# Side-chain swaps in an antibody Fv against a Pseudomonas DUF2513 protein

Target, a DUF2513 domain-containing protein from Pseudomonas (possibly one domain of it): MVRDKNFAKSILQFVEMHDQSRGVNTDMAKLALINYPAMGDSFNYHLDLLVGGGYLRREFTADHAQSFLLLTWTGHDLLETL

Starting Fv: VH: QVQLQQSDAELVKPGASVKISCKASGYTLDYAADHWAKQKPEQGLEWIGYIELLDGEAKYNEKFKGKATLTADKSSSTAYMQLNSLTSEDSAVYFCKRNVLFHWGQGTTLTVSS VL: DIQMTQSPASLSVSVGETVTITCRASENVGHYAAWYQQKQGKSPQLLVYATSIRLDGVPSRFSGSGSGTQYSLKINSLQSEDFGSYYCQHLDNDPPTFGGGTRLEIK

In silico complex, binder last:
């Protein structure tokens, strides 16, 4: 897997654009940003990089069936430079 | 606040071509794909294809290859669909939808009449 | 191509009734099903994605579910604003095809 800065930017933009009180549902973001189910691996890869880098925070529901994405302060800063 | 604005309704003669536009306003997205669908009166929705705005790569439903040509202008966040060799079977409402938005464009009505 | 066979094609019901609209996919599409509402003369509006996740702002009387190749949209206690057409769509593979639609009319 190779990092695609444009795809990473699109994930950050999507989260900023659709942010709700709980953040953005992860499955919603994935389905909106991939054109094929096979792109799901690329989405997961970039999401892991963004969460691991502290640009997004991922919060799971109590039953771990769903998660939500929140844009962090540093995530906002990164988006402004991209 | 983000809006998809499609070009106005068209009335054209058989054999002509038409180019329908779909412009996003309110923000700029570097990565987005624009999807198109056809709906004949009192009928269902039919997917035509999509185009990625970043690189101009398009994919088509086999039924519409040769009928539709998708292009994009990333700098204006505008996608275009050209329909060629028009017949009455092409009379329909055509909708655009960006993959990153949950609402669709307002639709463009095409009437092909002799 | 994956076909979405939607039923019923039309339904005449009264306000306050509960309805279920179904789509059968010709192949397993997993969680990659969506449901749209379309009012006459308007563009489609997304109600449910990922089979069961309601879009924010969609009333809780709408619910989606799926098992195997069968997907359903349930509308509890219909309101007058719920009449119109409904479509399912799969997003699992290309082309992302639609069901034939269900026209929901007031009795």
């Amino acid at each position: 897997m190779v990092r695609d800065k444009n795809f990473a930017k699109s994930i950050l933009q999507f989260v900023e654009m659709h942010d709700q009180s709980r953040g953005v549902n992860t499955d919603m973001a994935k389905l909106a940003l991939i054109n094929y189910p096979a792109m799901g691996d690329s989405f997961n890869y970039h999401l892991d990089l963004l969460v691991g880098g502290g640009y997004l925070r991922r919060e799971f529901t109590a039953d771990h069936a769903q998660s939500f994405l929140l844009l962090t302060w540093t995530g906002h800063d990164l988006l402004e430079t991209l | 606040q983000v809006q998809l604005q499609q070009s106005d309704a068209e009335l054209v003669k058989p054999g002509a071509s038409v180019k329908i536009s779909c412009k996003a306003s309110g923000y700029t997205l570097d990565y987005a794909a624009d999807h198109w669908a056809k709906q004949k009166p009192e009928q269902g929705l039919e997917w035509i294809g999509y185009i990625e705005l970043l690189d101009g790569e398009a994919k088509y439903n086999e039924k519409f290859k040769g009928k539709a040509t998708l292009t994009a202008d990333k700098s204006s966040s505008t996608a275009y669909m050209q329909l060629n060799s028009l017949t009455s079977e092409d009379s329909a409402v055509y909708f655009c939808k960006r993959n990153v938005l949950f609402h669709w464009g307002q639709g463009t009505t095409l009437t092909v009449s002799s | 191509d994956i076909q979405m066979t939607q039923s019923p094609a039309s339904l005449s019901v009264s306000v306050g009734e509960t309805v279920t609209i179904t789509c059968r996919a010709s192949e397993n599409v997993g969680h990659y099903a969506a449901w749209y509402q379309q009012k006459q003369g308007k563009s489609p509006q997304l109600l449910v994605y990922a089979t069961s996740i309601r879009l924010d702002g969609v009333p809780s009387r709408f619910s989606g579910s799926g098992s195997g190749t069968q997907y359903s949209l349930k509308i509890n206690s219909l309101q007058s604003e719920d009449f119109g057409s409904y479509y399912c769509q799969h997003l699992d593979n290309d082309p992302p095809t639609f069901g034939g639609g269900t026209r929901l009319e007031i009795k």

Binder residues are marked HC (heavy chain) or LC (light chain), and unmarked residues belong to the target. Numbering is sequential along each chain. Nothing here was measured: the structures were predicted, and every effect on binding was computed from them.

In the starting model, CDR-H1 lay along a target helix at Phe7, Ser10, Gln13 and Met17, while CDR-H3 reached Phe14, His18, Met28 and Ala32. CDR-H2 and CDR-L3 met the stretch from Asn35 to Pro37, and LC Tyr32 and LC Tyr49 rested against Leu31.

## 1. HC Val100, LC Tyr32 and LC Asp94

The first variant combined HC valine 100 to leucine, LC tyrosine 32 to glutamate and LC aspartate 94 to leucine, and the calculation was indifferent. HC Leu100 reached Pro37 but lost a backbone hydrogen bond to His18. LC Glu32 gave up the tyrosine's packing against Leu31 and Pro37, while LC Leu94 traded a hydrogen bond to Tyr36 for contact with Pro37. Gains and losses may have cancelled, and the starting Fv remained the working design.

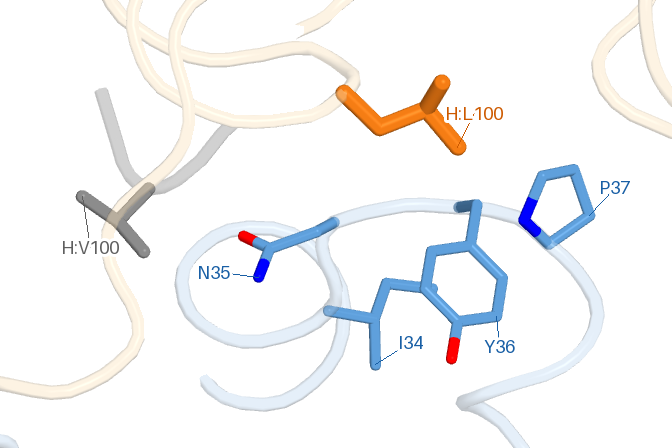
HC valine 100 to leucine, with the old binder overlaid on the new pose, the old side chain gray, the new one orange and target Ile34 through Pro37 blue. The close-ups each come from a single predicted structure, whose polar contacts are dashed; the discussion ignores those that don't recur across predictions.

## 2. HC Leu54 and LC Asp56

HC leucine 54 to phenylalanine with LC aspartate 56 to lysine was neither favored nor disfavored. Both side chains at HC 54 only grazed Asn6, and LC 56 lay against the neutral Gln20 with either charge. Neither swap was kept.

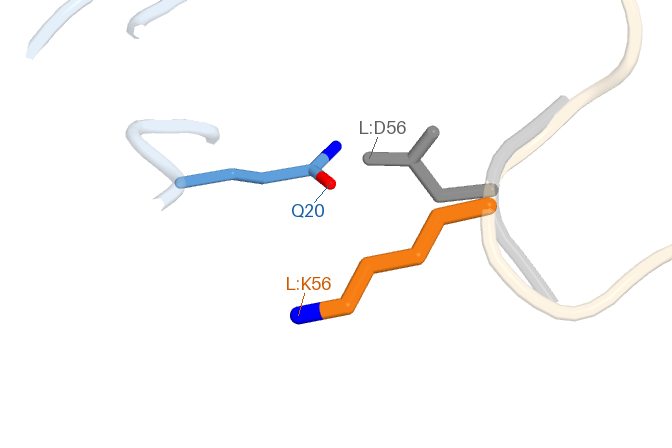
LC aspartate 56 to lysine beside target Gln20.

## 3. HC Tyr31, HC Phe102 and LC Asp56

Swapping HC tyrosine 31 to phenylalanine, HC phenylalanine 102 to isoleucine and LC aspartate 56 to threonine was disfavored by the calculation. HC Tyr31 had sat against Phe7 and Ser10, HC Phe102 against Phe14, Met28 and Ala32, and LC Asp56 against Gln20. The variant could not be placed reliably on the target, so it was dropped with no new contacts to explain the result.

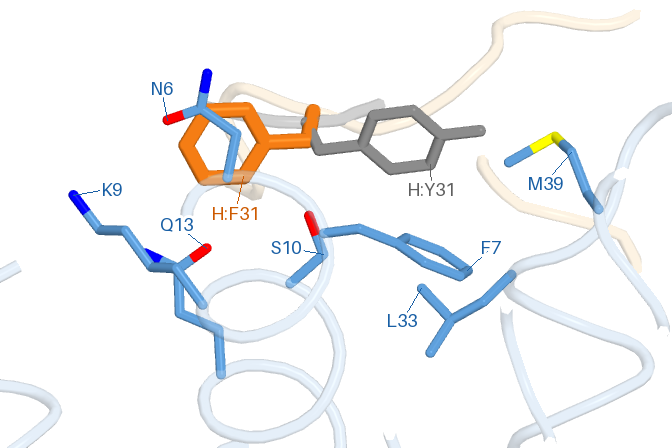
HC tyrosine 31 to phenylalanine with target Phe7, Ser10, Leu33 and Met39.

## 4. HC Asp30 and HC Ala32

HC aspartate 30 to threonine plus HC alanine 32 to asparagine was favored, and this became the working design. The aspartate's salt bridge to Lys9 gave way to threonine packing against Asn6, while HC 32 had no stable contact before or after. Hydrogen bonds appeared from HC Tyr31 to Asp4 and from HC Tyr50 to the Asn35 backbone, and LC Tyr49 met Asn25. Better seating may have outweighed the lost charge pair, though neither swap was tested alone.

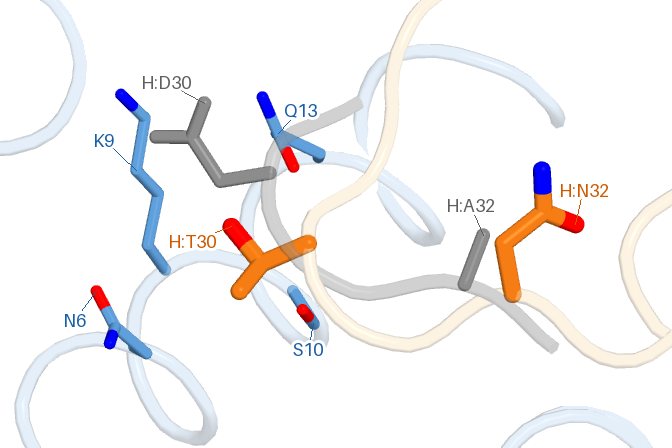
HC aspartate 30 to threonine and HC alanine 32 to asparagine with target Asn6, Lys9, Ser10 and Gln13.

## 5. HC Tyr31 and HC Glu52

Changing HC tyrosine 31 to arginine and HC glutamate 52 to glutamine left the prediction about level. The arginine still touched Phe7 and Ser10, but hydrogen-bonded to the Leu33 backbone instead of Asp4. The glutamine preserved the bond to Asn35, suggesting that this contact needed no charge. The working design stood.

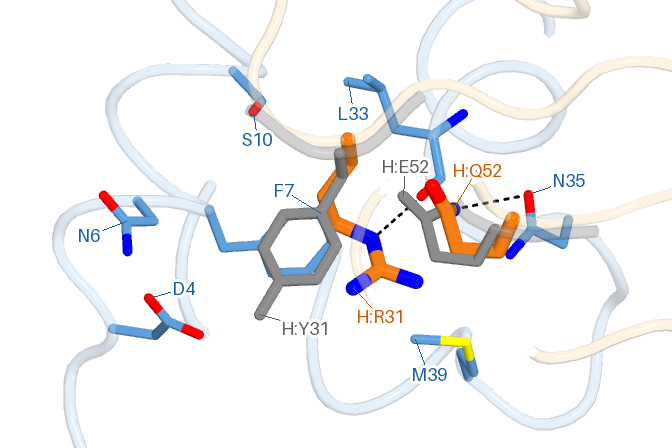
HC tyrosine 31 to arginine and HC glutamate 52 to glutamine among target Asp4, Phe7, Ser10, Leu33 and Asn35.

## 6. HC Val100 and LC His31

HC valine 100 to leucine, now paired with LC histidine 31 to arginine, drew no preference from the calculation. The leucine packed against Ile34, whereas the valine had contacted Phe14 and His18. LC Arg31 turned a glancing contact with Asp27 into a salt bridge, but HC Tyr31 lost its bond to Asp4, possibly offsetting that gain. The pair was set aside.

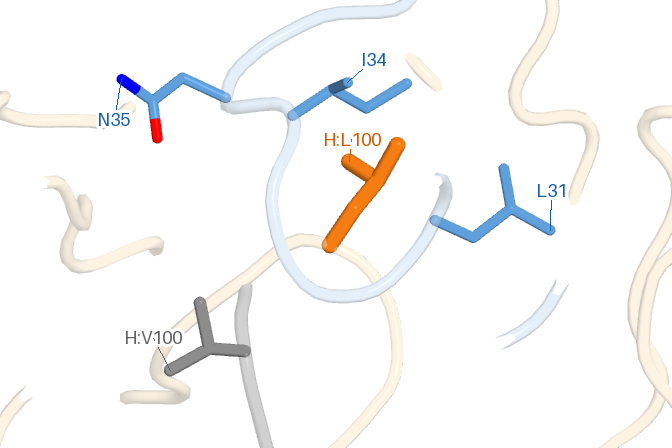
HC valine 100 to leucine near target Leu31, Ile34 and Asn35, with the old binder overlaid on the new pose.

## 7. HC Phe102 and LC Asn93

With HC phenylalanine 102 to tyrosine and LC asparagine 93 to isoleucine, the result was essentially a tie, and neither was adopted. The tyrosine stayed on Met28 and hydrogen-bonded to His18, where phenylalanine had only packed. LC Ile93 merely brushed Pro37. Meanwhile HC Tyr27 left Met17 and HC Tyr50 left Asn35, perhaps cancelling the new bond.

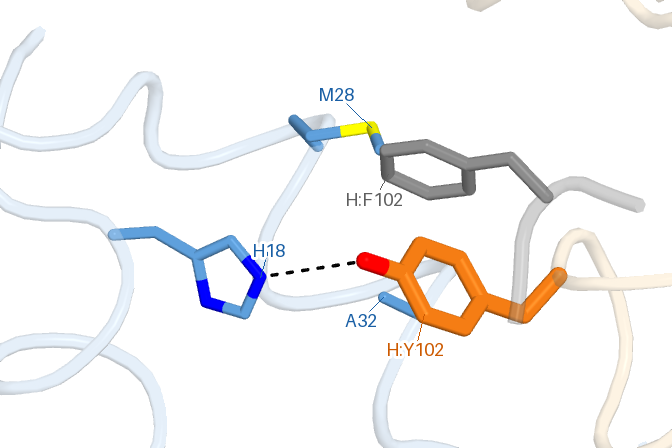
HC phenylalanine 102 to tyrosine by target His18, Met28 and Ala32, with the old binder overlaid on the new pose.

## 8. HC Tyr31 and HC Phe102

HC tyrosine 31 to phenylalanine together with HC phenylalanine 102 to asparagine was disfavored and discarded. Lacking a hydroxyl, HC Phe31 lost the bond to Asp4, though it packed against Phe7, Asn35 and Met39. The small, polar HC Asn102 did not replace the ring's contacts with His18 and Met28, and the Fv shifted. Either loss could have been responsible.

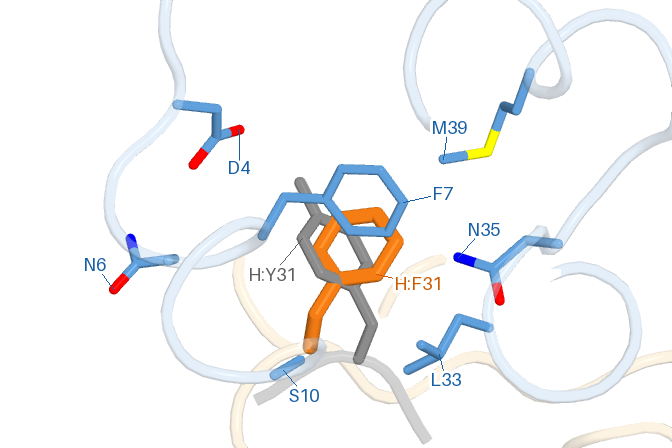
HC tyrosine 31 to phenylalanine amid target Asp4, Phe7, Asn35 and Met39.

## 9. HC Phe102 and LC Asn93

The variant carrying HC phenylalanine 102 to tryptophan and LC asparagine 93 to aspartate came out about even and was not kept. Despite its size, tryptophan only skimmed Met28, and LC Asp93 scarcely reached Pro37. This suggested that close aromatic packing at HC 102 was dispensable.

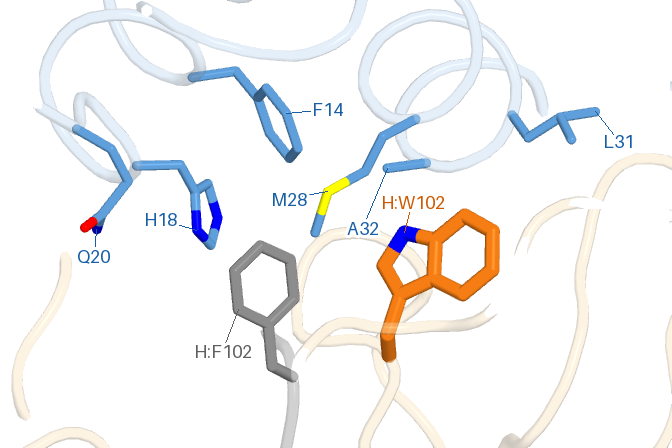
HC phenylalanine 102 to tryptophan with target Phe14, His18, Met28 and Ala32.

## 10. LC Ala50 and LC Leu55

LC alanine 50 to asparagine and LC leucine 55 to isoleucine were jointly disfavored by the calculation, leaving the working design unchanged. Both original residues had made only marginal contacts. LC Asn50 still grazed Asp27, while LC Ile55 lost touch with Gln20 and Met28. The Fv moved, and HC Asn99 lost its hydrogen bond to the Ala32 backbone, so the cost may have been indirect.

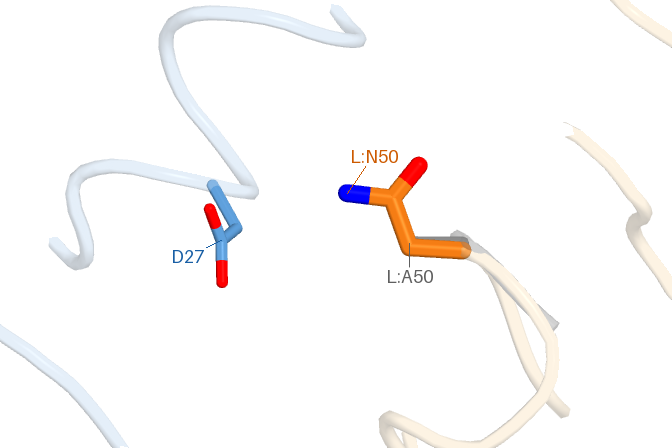
LC alanine 50 to asparagine next to target Asp27, with the old binder overlaid on the new pose.

## 11. HC Leu29 and HC Glu57

Taking HC leucine 29 to tyrosine and HC glutamate 57 to methionine made no real difference to the calculation. The tyrosine kept leucine's contacts with Gln13 and Met17 and exchanged Ser10 for Phe14, apparently an even trade along the helix. HC Met57 lost only a faint contact with Tyr36. Neither went forward.

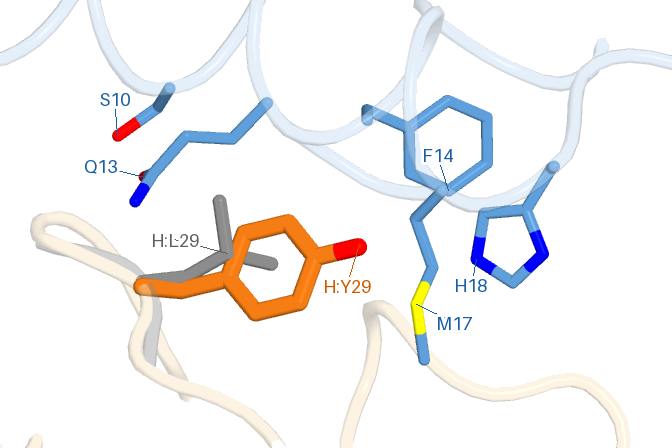
HC leucine 29 to tyrosine along target Ser10, Gln13, Phe14 and Met17.

## 12. LC Ile53 and LC Asn93

LC isoleucine 53 to asparagine with LC asparagine 93 to lysine was favored, and both entered the working design. Local contacts explained little: packing against Gln66 loosened to light contact with Asn25, Asp27 and Gln66, and the lysine just brushed Pro37.

More changed across the interface. HC Leu29 left Ser10, Gln13 and Met17, while HC Ala33 met Asn35, HC His35 bonded to the Asn35 backbone and HC Val100 reached Ile34. A closer hold on this target loop may have been the benefit.

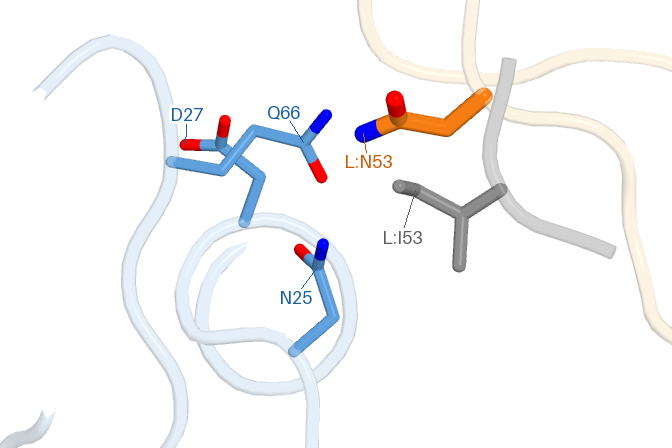
LC isoleucine 53 to asparagine near target Asn25, Asp27 and Gln66.

## 13. HC Leu54, HC Val100 and LC Thr51

Next came HC leucine 54 to asparagine, HC valine 100 to leucine and LC threonine 51 to alanine. The calculation favored the set, and all three were kept. HC Leu100 packed against Ile34, Tyr36 and Pro37, where valine had covered Leu31, Ile34 and Tyr36 and made a backbone bond to Ile34. The other two positions had no stable contacts in either form.

Leucine's longer reach plausibly suited this hydrophobic patch. However, variants 1 and 6 had carried it without gain, so the benefit may have depended on the altered seating or the accompanying swaps.

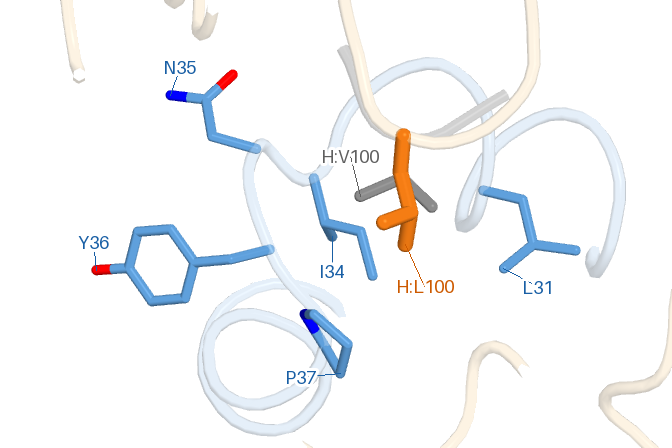
HC valine 100 to leucine with target Leu31, Ile34, Tyr36 and Pro37.

## 14. HC Tyr27 and LC Ser52

HC tyrosine 27 to aspartate plus LC serine 52 to asparagine was disfavored and left behind. The tyrosine had packed against Met17, which aspartate hardly reached, and a short carboxylate is generally a poor partner for methionine. LC Asn52 lost a slight contact with Gln66. Hydrogen bonds from HC Asn99 to Ala32 and from LC Tyr32 to Asp27 also disappeared and may have contributed.

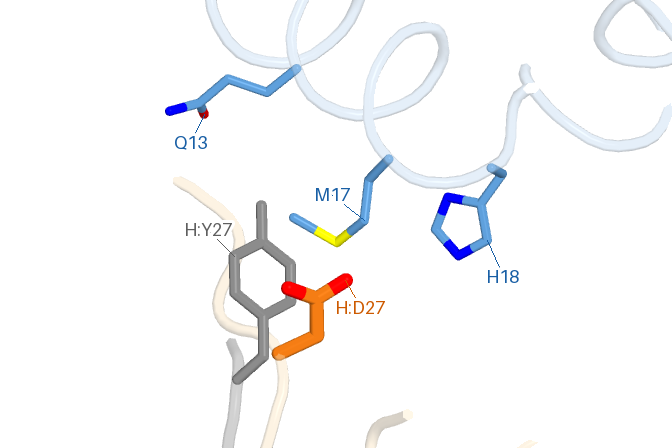
HC tyrosine 27 to aspartate beside target Gln13, Met17 and His18.

## 15. HC Leu101 and HC Phe102

Swapping HC leucine 101 to glycine and HC phenylalanine 102 to proline was favored by the calculation, and both were retained. At HC 101, packing against Leu31 became a hydrogen bond between the two backbones. HC Pro102 rested on Met28, whereas the phenylalanine had by then been touching Ala32.

Flexible glycine beside rigid proline may have shaped CDR-H3 for a closer approach. CDR-H1 also gained contacts with Asp4, Ser10 and His18, although CDR-L1 lost some with Asp27 and Leu31.

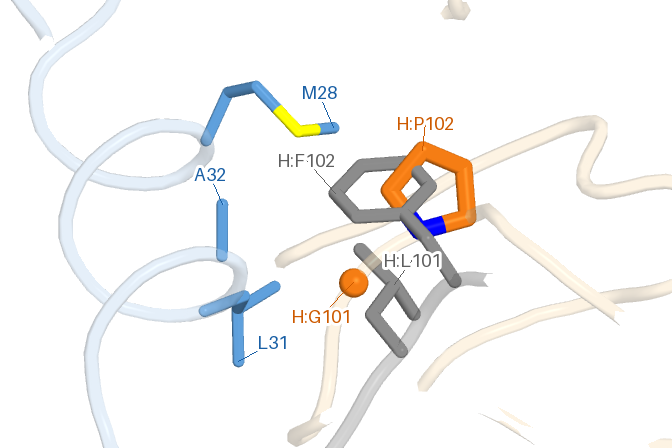
HC leucine 101 to glycine and HC phenylalanine 102 to proline with target Met28, Leu31 and Ala32.

## What this target wants from a binder

Variant 15 was the best overall, with a confidently modelled interface, and the calculation favored it over the start by a large margin.

Final Fv: VH: QVQLQQSDAELVKPGASVKISCKASGYTLTYNADHWAKQKPEQGLEWIGYIELNDGEAKYNEKFKGKATLTADKSSSTAYMQLNSLTSEDSAVYFCKRNLGPHWGQGTTLTVSS VL: DIQMTQSPASLSVSVGETVTITCRASENVGHYAAWYQQKQGKSPQLLVYAASNRLDGVPSRFSGSGSGTQYSLKINSLQSEDFGSYYCQHLDKDPPTFGGGTRLEIK

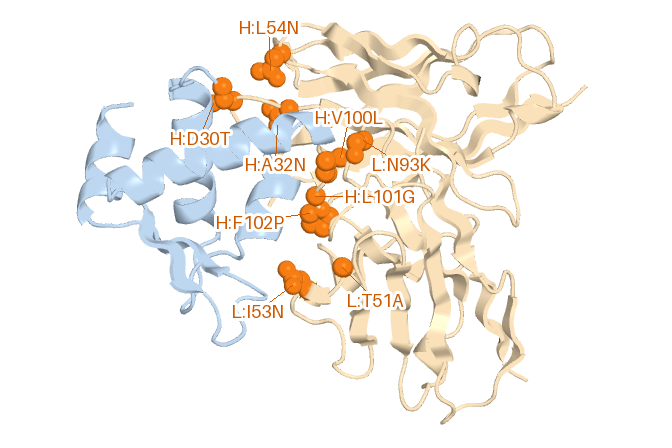
The whole final complex, with the target pale blue, the binder pale orange and side chains that differ from the start as orange spheres.

The predictions favored a close fit to the target from Leu31 to Pro37, including its backbone. HC Leu100 supplied hydrophobic packing, while HC Asn99 and HC His35 offered polar side chains to the backbones of Ala32 and Asn35. The compact HC Gly101 and HC Pro102 pair met Leu31 and Met28. Nearby, HC Tyr50 packed against Tyr36, and either glutamate or glutamine at HC 52 could bond to Asn35.

On one flank, the preferred design had an aromatic ring at HC 27 for Met17 and His18, a small hydroxyl side chain at HC 30 for Asn6 and Ser10, and HC Tyr31 spanning Asp4, Phe7 and Met39. On the other, framework LC Tyr49 covered Asn25, Asp27, Met28 and Leu31, beside a small LC Ala50 and a polar LC Asn53.

The calculations argued against variants with aspartate at HC 27, with LC Asn50 plus LC Ile55, or with HC Phe31 plus isoleucine or asparagine at HC 102. Variants with larger aromatics or an added salt bridge brought no predicted gain. Because every swap came with others, these preferences apply most safely to the combinations tried.